Nanobody design against a clostridial DUF4258 domain-containing protein

Target, a DUF4258 domain-containing protein from Clostridia: MNDFDIKMIKKLILKGQWLLSEHALDKLLERNLRIVDVLTSILNGEILEDYPDDPRGHSCLILGKKDNKYIHTVCGFQNKSLVIITSYIPELPKWIDERTRGGKYHE

Starting nanobody (VHH), numbered sequentially along the chain: EVQLVESGGGLVQPGRSLTLSCAASGFNIGKSLVGWYRQAPGKQRELVAAIFRRQLAYADSVKGRFTISRDNAKNSIYLQMNSLRPEDTALYYCAAEDLRELKDYWGQGTQVTVSS

A model of the two together, with the target as the first chain:
């Protein structure tokens, strides 16, 4: 099993080798998350969870921070590019805090 | 220096159309996420429409009525607003995210007022 490497993810961002999934742009804008905030949070971030068995392909959850806000970003790979699948500010009830899942995880 | 200058706002009757323009200088919008936001008095700024590469996004409240477009040669973006409603009344801002420099930029806004 090959884990995601946070150093490689940061390198891809700095090289501009990334894209948004089909629905990610809509969701980021609805959540008032600017892409620059998401990218900045990843560059300061760490991999929090690994999802090797995601039906859409291997993905991971990155925990990062921008302007005193914690930001979660789910990333995968496609054709040598990083794919930003979704990003959000962790909130109840799904997340008790920035690192700890709440009750059921069906979201 | 980077500037975003909006124009095209005004007072119009419900059901009419307006086209907003935003001229960018000091950076290349073709590699940026660009969009339009609006803010009504006493409310938070909200998304209207955005373009990133080939992806488009619209607020649900404007889908089918508003169209965002971009002209890379003129370094400009536009918002065609059709079938305007009083609830579209707001200060409209052009915004750009320079994703190489990790900076965002905002214009000063252009007022759109939809009233009888």
């Amino acid at each position: 099993m090959n884990d995601f490497d946070i150093k490689m993810i940061k390198k891809l961002i700095l090289k501009g080798q990334w894209l948004l999934s089909e629905h990610a742009l809509d969701k980021l804008l609805e959540r008032n998350l600017r892409i620059v905030d998401v990218l900045t949070s990843i560059l300061n971030g760490e991999i929090l969870e690994d999802y090797p068995d995601d039906p859409r392909g291997h993905s991971c959850l990155i925990l990062g921070k921008k302007d005193n806000k914690y930001i979660h970003t789910v990333c995968g790979f496609q054709n040598k590019s990083l794919v930003i699948i979704t990003s959000y500010i962790p909130e109840l009830p799904k997340w008790i805090d920035e690192r700890t899942r709440g009750g059921k995880y069906h979201e | 220096e980077v500037q975003l200058v909006e124009s095209g706002g005004g007072l119009v009757q419900p059901g009419r159309s307006l086209t907003l323009s935003c001229a960018a200088s000091g950076f290349n919008i073709g590699k940026s996420l660009v969009g339009w936001y609006r803010q009504a008095p006493g409310k938070q700024r909200e998304l209207v429409a955005a373009i990133f590469r080939r992806q488009l996004a619209y607020a649900d409240s404007v889908k089918g009525r508003f169209t965002i477009s971009r002209d890379n040669a003129k370094n400009s973006i536009y918002l065609q607003m059709n079938s305007l409603r009083p609830e579209d009344t707001a200060l409209y801002y052009c915004a750009a995210e320079d994703l190489r420099e990790l900076k965002d930029y905002w214009g000063q806004g252009t007022q759109v007022t939809v009233s009888s």

All structures and binding effects described here were computed, and none was observed in an experiment.

1. R53W in CDR2 and D104M in CDR3 were together predicted to be severely damaging, so the starting design remained the reference. Binder Arg53 had hydrogen-bonded to the backbone of target Trp18, and binder Asp104 had formed a salt bridge with target Arg34. The mutant could not be placed reliably on the target. Both changes replaced charged side chains with largely nonpolar ones, and their effects could not be separated.

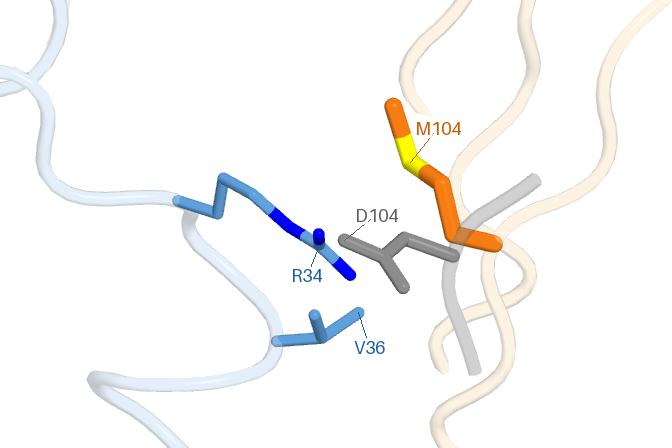
D104M beside target Arg34 and Val36, with the old side chain in gray, the new one in orange and the target's residues in blue. These views use one predicted model apiece and draw its polar contacts as dashes; only those that persist from model to model count as bonds in the text.

2. With G30S in CDR1 and D104V in CDR3, the mutant outperformed the reference in silico and replaced it. Position 30 made no stable target contact as either residue. Val104 gave up the salt bridge to target Arg34 and rested against target Val36, while binder Gln55 gained contact with target Leu25. A compact nonpolar side chain plausibly suited the neighboring valine, although a contribution from Ser30 could not be excluded.

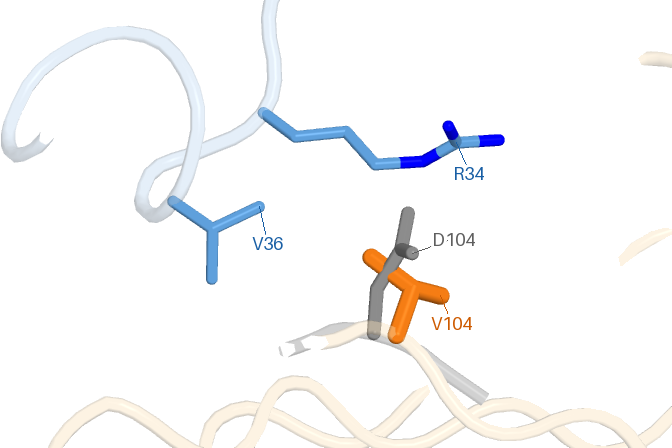
D104V with target Arg34 and Val36.

3. L33D in CDR1 was predicted to be strongly deleterious and was dropped. Leu33 had sat against target Ile35, and with aspartate there no dependable binding mode emerged. Burying a carboxylate against a hydrocarbon side chain probably cost it its hydration without supplying a polar partner.

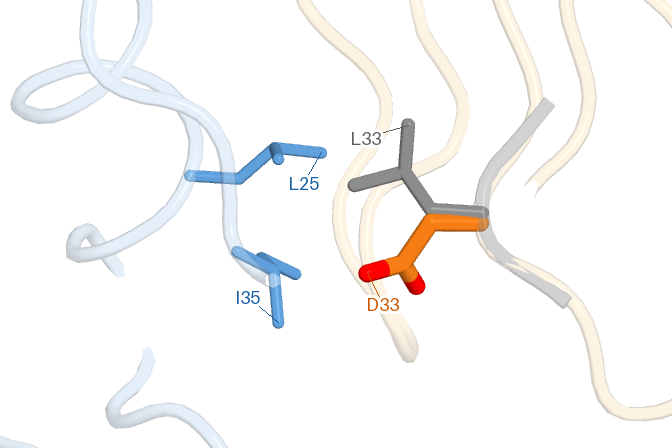
L33D laid onto the reference pose, near target Leu25 and Ile35.

4. The mutant carrying Y58V in CDR2 and E97F in CDR3 underperformed by a wide margin in silico. Tyr58 had only grazed target Asp26 and Leu29, whereas Glu97 had lain against target Arg34 and Val36 and hydrogen-bonded to the backbone of Ile35 and Val36. The mutant's placement was uncertain. Phenylalanine cannot make those hydrogen bonds, which made E97F the likelier cause, though this pair did not isolate it.

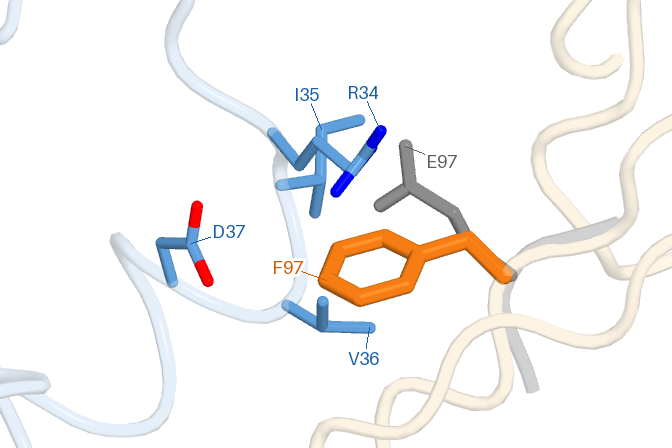
E97F superimposed on the reference pose, with target Arg34, Ile35, Val36 and Asp37.

5. L102I in CDR3 was predicted to be damaging. Leu102 had contacted Leu39 on a target helix, but Ile102 met target Val36 instead, and binder Gln55 lost its contact with target Leu25. The two isomers are similarly hydrophobic, so shape was the probable issue: isoleucine branches closer to the backbone and fills space differently.

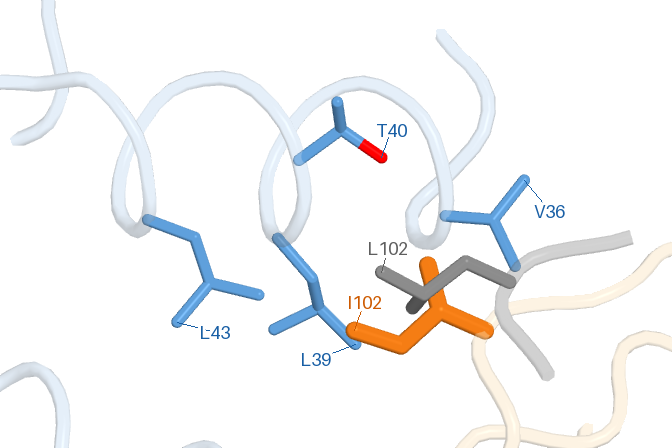
L102I among target Val36, Leu39, Thr40 and Leu43.

6. Q55V in CDR2 underperformed the reference in silico. Gln55 had hydrogen-bonded to the backbone of target Leu20 and Ser21 while leaning on Leu25. Val55 touched target Glu22 and Leu25 but had no polar group to offer, and its packing apparently did not repay the lost hydrogen bonds.

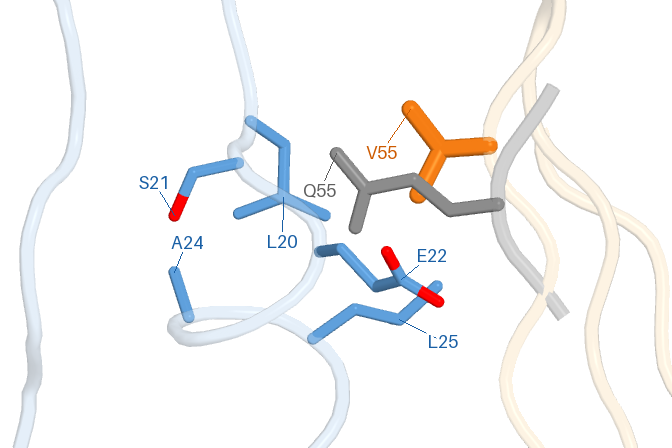
Q55V next to target Leu20, Ser21, Glu22 and Leu25.

7. On its own, E97Q in CDR3 was predicted to be highly damaging. The reference had held Glu97 against target Arg34 and Val36, bonded to the backbone of Ile35 and Val36, but the mutant yielded no trustworthy complex. Glutamine is nearly the same size, yet it is uncharged and has a donor in place of one acceptor oxygen. Together with mutant 4, this suggested that the target's backbone NH groups called specifically for a carboxylate.

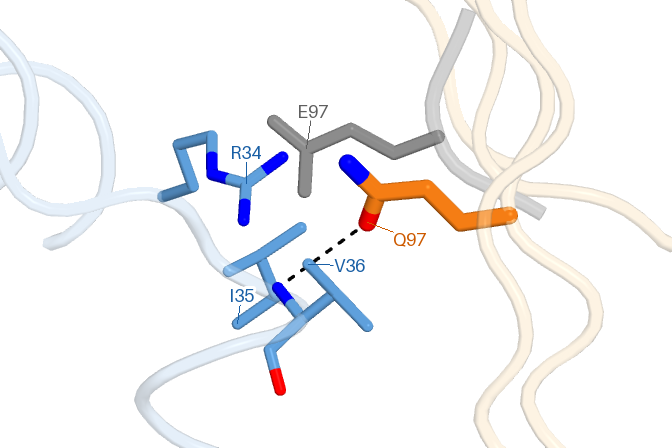
E97Q with target Arg34, Ile35 and Val36.

8. R53Q in CDR2 was predicted to be neutral, and the reference stayed as it was. In this reference Arg53 only brushed target Gly16, Trp18 and Leu19, and Gln53 had similarly faint contact with Leu19. The positive charge seemed dispensable at this edge of the interface, though that did not establish whether the bulky tryptophan of mutant 1 could fit.

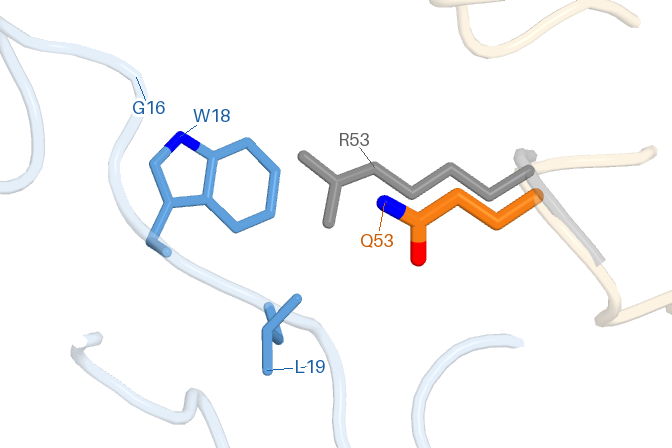
R53Q near target Gly16, Trp18 and Leu19.

9. Combining F52L in CDR2 with V104Q in CDR3 was predicted to be severely deleterious. Phe52 had nestled among target Trp18, Leu20 and Ile35, and Val104 had touched target Val36. No reliable arrangement was found for the mutant. Removing the aromatic ring and making position 104 polar could each have eroded hydrophobic packing, so neither change could be blamed alone.

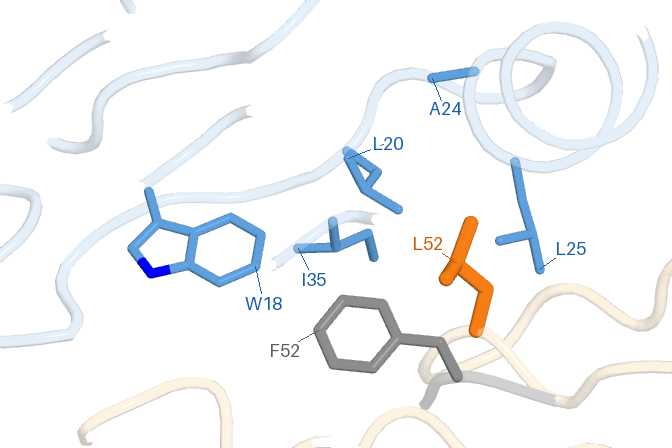
F52L overlaid on the reference pose, with target Trp18, Leu20, Leu25 and Ile35.

10. Q55H in CDR2 greatly outperformed the reference in silico and was carried forward. Where Gln55 had bonded to the backbone of target Leu20 and Ser21, His55 lay against Glu22 and Asp26 and hydrogen-bonded to them. These acidic residues sit a turn apart on a target helix, and a flat, polar imidazole plausibly suited the space between them. The surrounding contacts shifted too: binder Leu33 and Phe52 both gained target Leu25, Phe52 left target Trp18, and binder Ala57 ceased packing against target Leu25 and Asp26. The benefit may have come from this whole rearrangement.

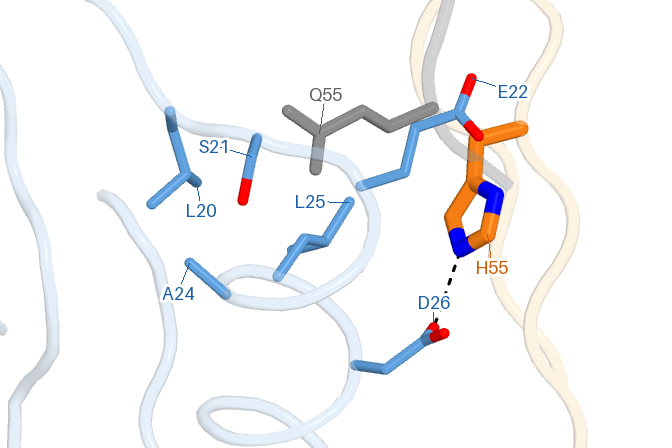
Q55H alongside target Leu20, Ser21, Glu22, Leu25 and Asp26.

11. H55L, made in the new reference, was predicted to be strongly damaging. Leu55 touched target Glu22 and Leu25 but lost Asp26 and the histidine's hydrogen bonds. Binder Leu33 and Phe52 released target Leu25, and Phe52 returned to target Trp18. As with valine earlier, a purely nonpolar side chain appeared to be a poor match for this acidic patch.

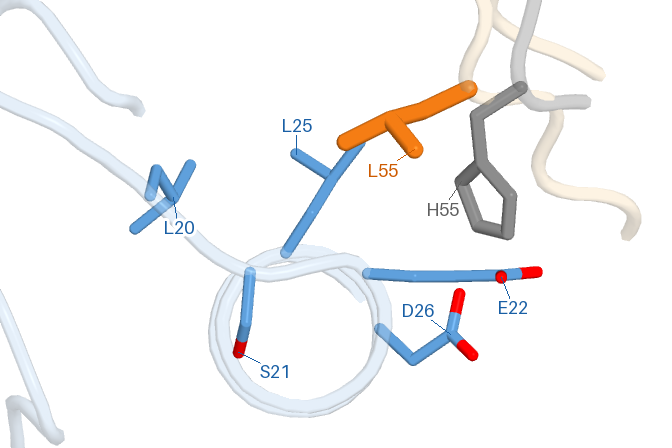
H55L with target Glu22, Leu25 and Asp26.

12. The pair L33F in CDR1 and L99V in CDR3 underperformed in silico. Phe33 kept the leucine's contacts with target Leu25 and Ile35, while Val99 kept target Trp18 and exchanged Ile35 for Leu39. Binder Phe52 moved from target Ile35 to Trp18, and binder His55 lost its hydrogen bond to target Glu22 and its packing against Asp26. New backbone hydrogen bonds from binder framework residues Arg45 and Leu47 to target Asn32 were apparently not enough to compensate. Either change could have driven the shift.

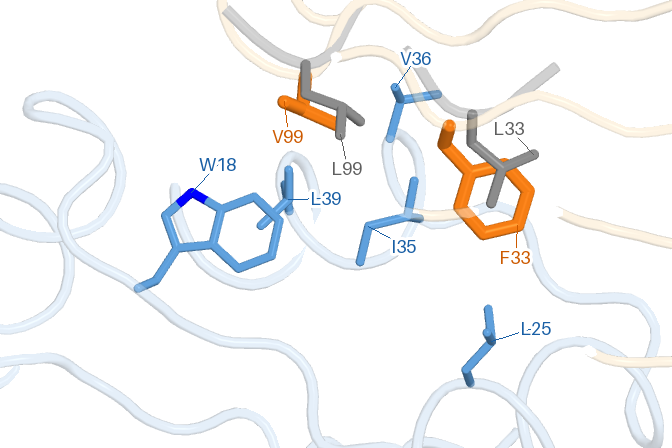
L33F and L99V with target Trp18, Leu25, Ile35, Val36 and Leu39.

13. D98S in CDR3 was predicted to be deleterious. Both aspartate and serine made only marginal contact with target Val36, so the contacts did not explain the result.

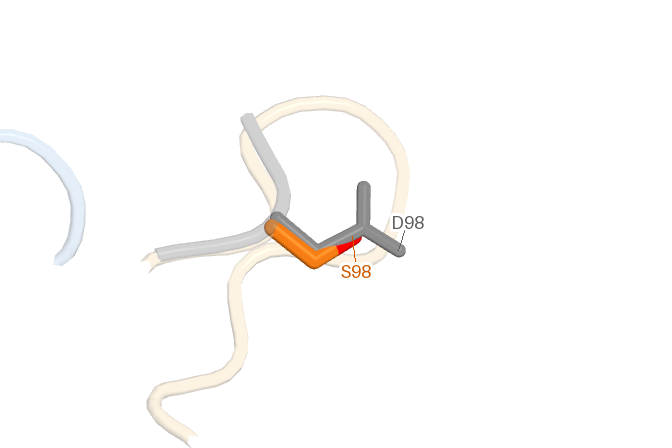
D98S, with no target residue close enough to be drawn.

14. With A57G in CDR2, the mutant underperformed the reference in silico. Ala57 had lightly touched target Asp26 and Leu29, whereas Gly57 made no lasting contact, and binder Leu33 lost target Leu25. Removing the methyl group and freeing the backbone may have loosened the nearby packing.

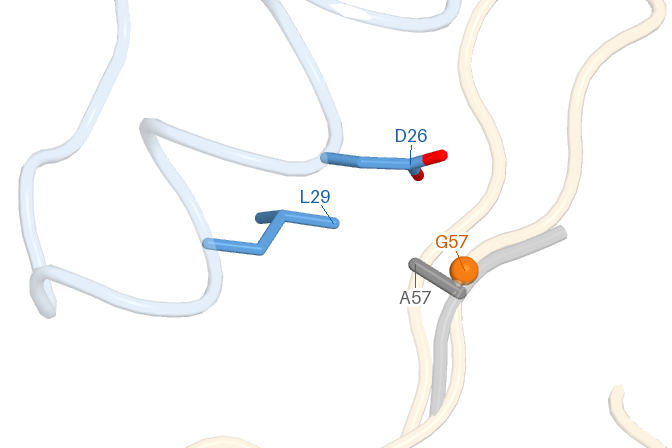
A57G beside target Asp26 and Leu29.

15. N28T in CDR1 together with A57G in CDR2 was predicted to be damaging. Position 28 had no persistent target contact before or after, and Gly57 skimmed target Asp26 and Leu29. Binder Leu47 gained a backbone hydrogen bond to target Asn32, but binder Leu33 again lost target Leu25, and binder His55 lost its bond to target Glu22 and its packing against Asp26. The outcome resembled that of A57G alone, with no sign of rescue by N28T.

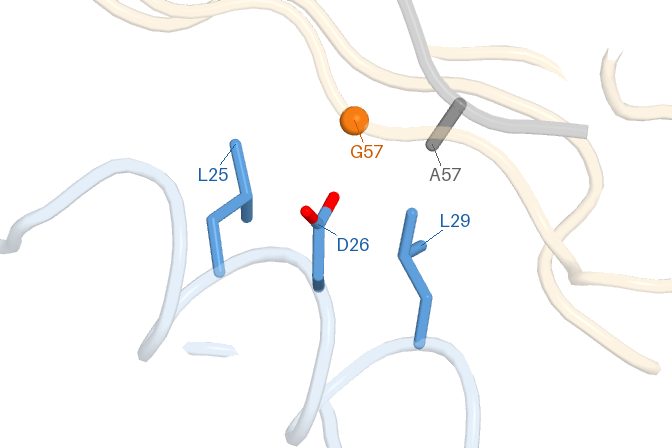
A57G with target Leu25, Asp26 and Leu29.

16. H55L and A57G, both in CDR2, underperformed heavily in silico. Leu55 retained only packing against target Glu22, and Gly57 made glancing contact with target Leu25, Asp26 and Leu29. Binder Leu33 and Phe52 lost target Leu25, while Phe52 regained target Trp18 and binder Leu99 added target Val36 and Leu39. Each change had been unfavorable alone, and the extra nonpolar contacts evidently did not offset them.

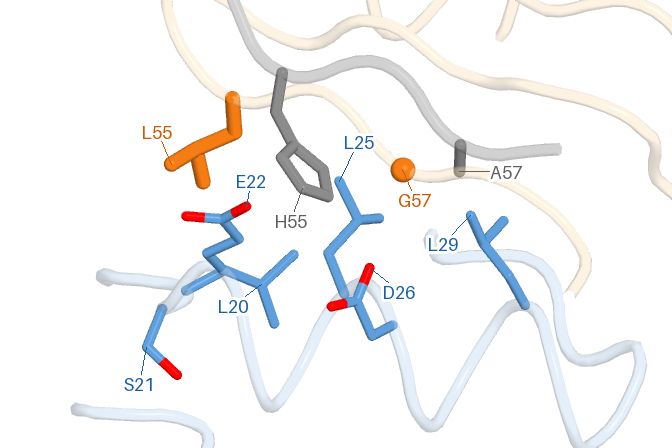
H55L and A57G near target Glu22, Leu25, Asp26 and Leu29.

17. L99V alone in CDR3 was predicted to be tolerated, but it brought no clear gain and was not kept. Val99 preserved contact with target Trp18 and Ile35 and added Leu39. As in mutant 12, binder Phe52 traded target Ile35 for Trp18, and binder Arg45 and Leu47 formed backbone hydrogen bonds to target Asn32. Binder His55 lost its hydrogen bonds to target Glu22 and Asp26, so either the new contacts compensated or the histidine's value lay partly in its packing. The comparison pointed to L33F as the liability in mutant 12, at least alongside Val99.

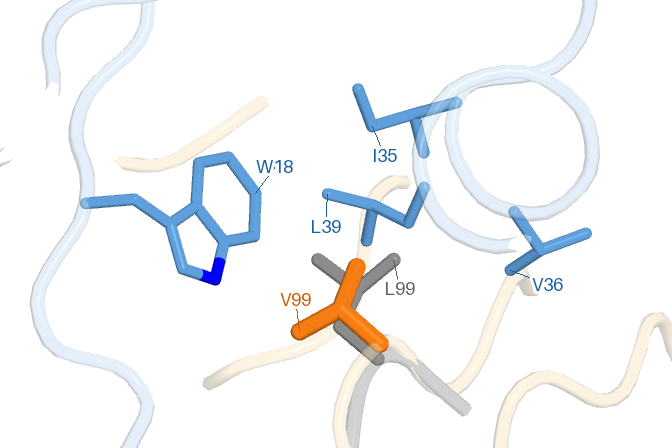
L99V among target Trp18, Ile35, Val36 and Leu39.

18. L33I in CDR1 was predicted to be deleterious. Leu33 had spanned target Leu25 and Ile35, but Ile33 reached only Ile35. Taken with the aspartate and phenylalanine mutants, this suggested that the site favored leucine's particular shape as well as its hydrophobicity.

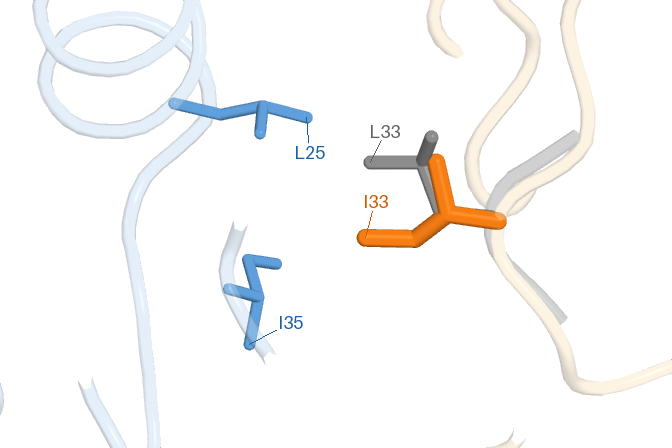
L33I with target Leu25 and Ile35.

19. The mutant with F52S in CDR2 and L102W in CDR3 underperformed drastically in silico. Phe52 had covered target Leu25 and Ile35, and Leu102 had met target Leu39, but the mutant could not be positioned with confidence. Serine probably left a hydrophobic patch uncovered, and tryptophan may have crowded the target helix. Their separate effects remained unknown.

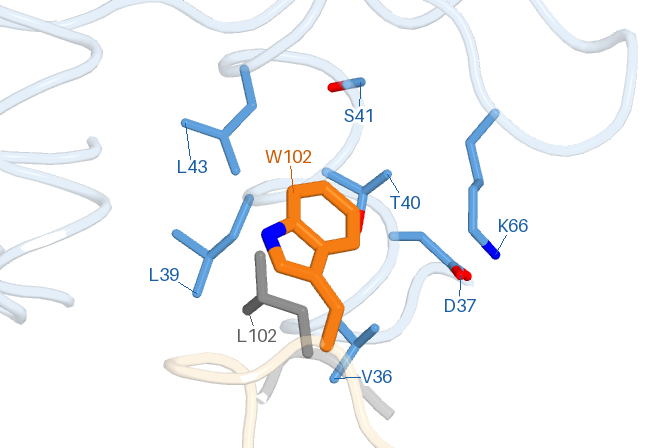
L102W laid onto the reference pose, near target Val36, Leu39, Thr40 and Leu43.

The best design overall was mutant 10, which carried G30S, Q55H and D104V. It far outperformed the starting nanobody in silico, and its interface was predicted with moderate confidence.

Final sequence: EVQLVESGGGLVQPGRSLTLSCAASGFNISKSLVGWYRQAPGKQRELVAAIFRRHLAYADSVKGRFTISRDNAKNSIYLQMNSLRPEDTALYYCAAEDLRELKVYWGQGTQVTVSS

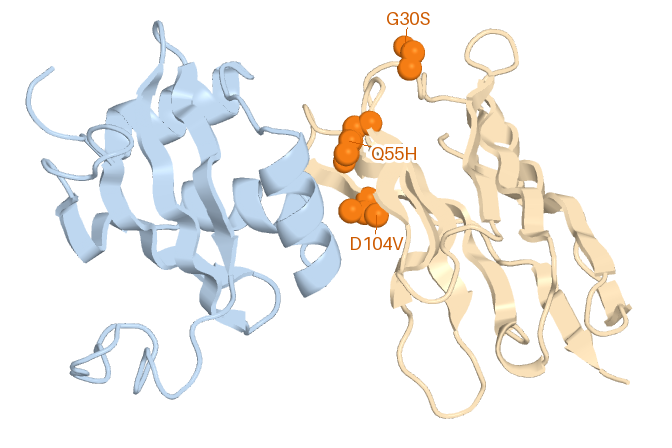
The whole final complex, with the target in pale blue, the binder in pale orange and the side chains that differ from the start as orange spheres.

The predictions favored a binder that covered the target's hydrophobic surface and met two polar sites with specific side chains. One was glutamate at binder position 97, bonded to the backbone of target Ile35 and Val36, where even glutamine was highly damaging. The other was histidine at binder position 55, against target Glu22 and Asp26, which did far better than glutamine or leucine. Valine there fell short of glutamine.

For the hydrophobic surface, the favored binder had Leu33 and Phe52 over target Leu25 and Ile35, Leu102 against target Leu39, and leucine or valine at position 99 against target Trp18 and Ile35. Binder Val104 lay beside target Arg34 and Val36, but positions 52 and 104 were only ever changed in pairs, so their preferences were less certain. Binder Leu47, against target Leu29, was never varied.

The predictions argued against a negative charge at binder position 33, isoleucine at 33 or 102, aliphatic residues at 55, loss of the carboxylate at 97 and, more tentatively, a larger residue at 33 or a smaller one at 52. They also favored keeping binder Ala57 and Asp98 despite their slight contacts, whereas binder Arg53 could give way to glutamine.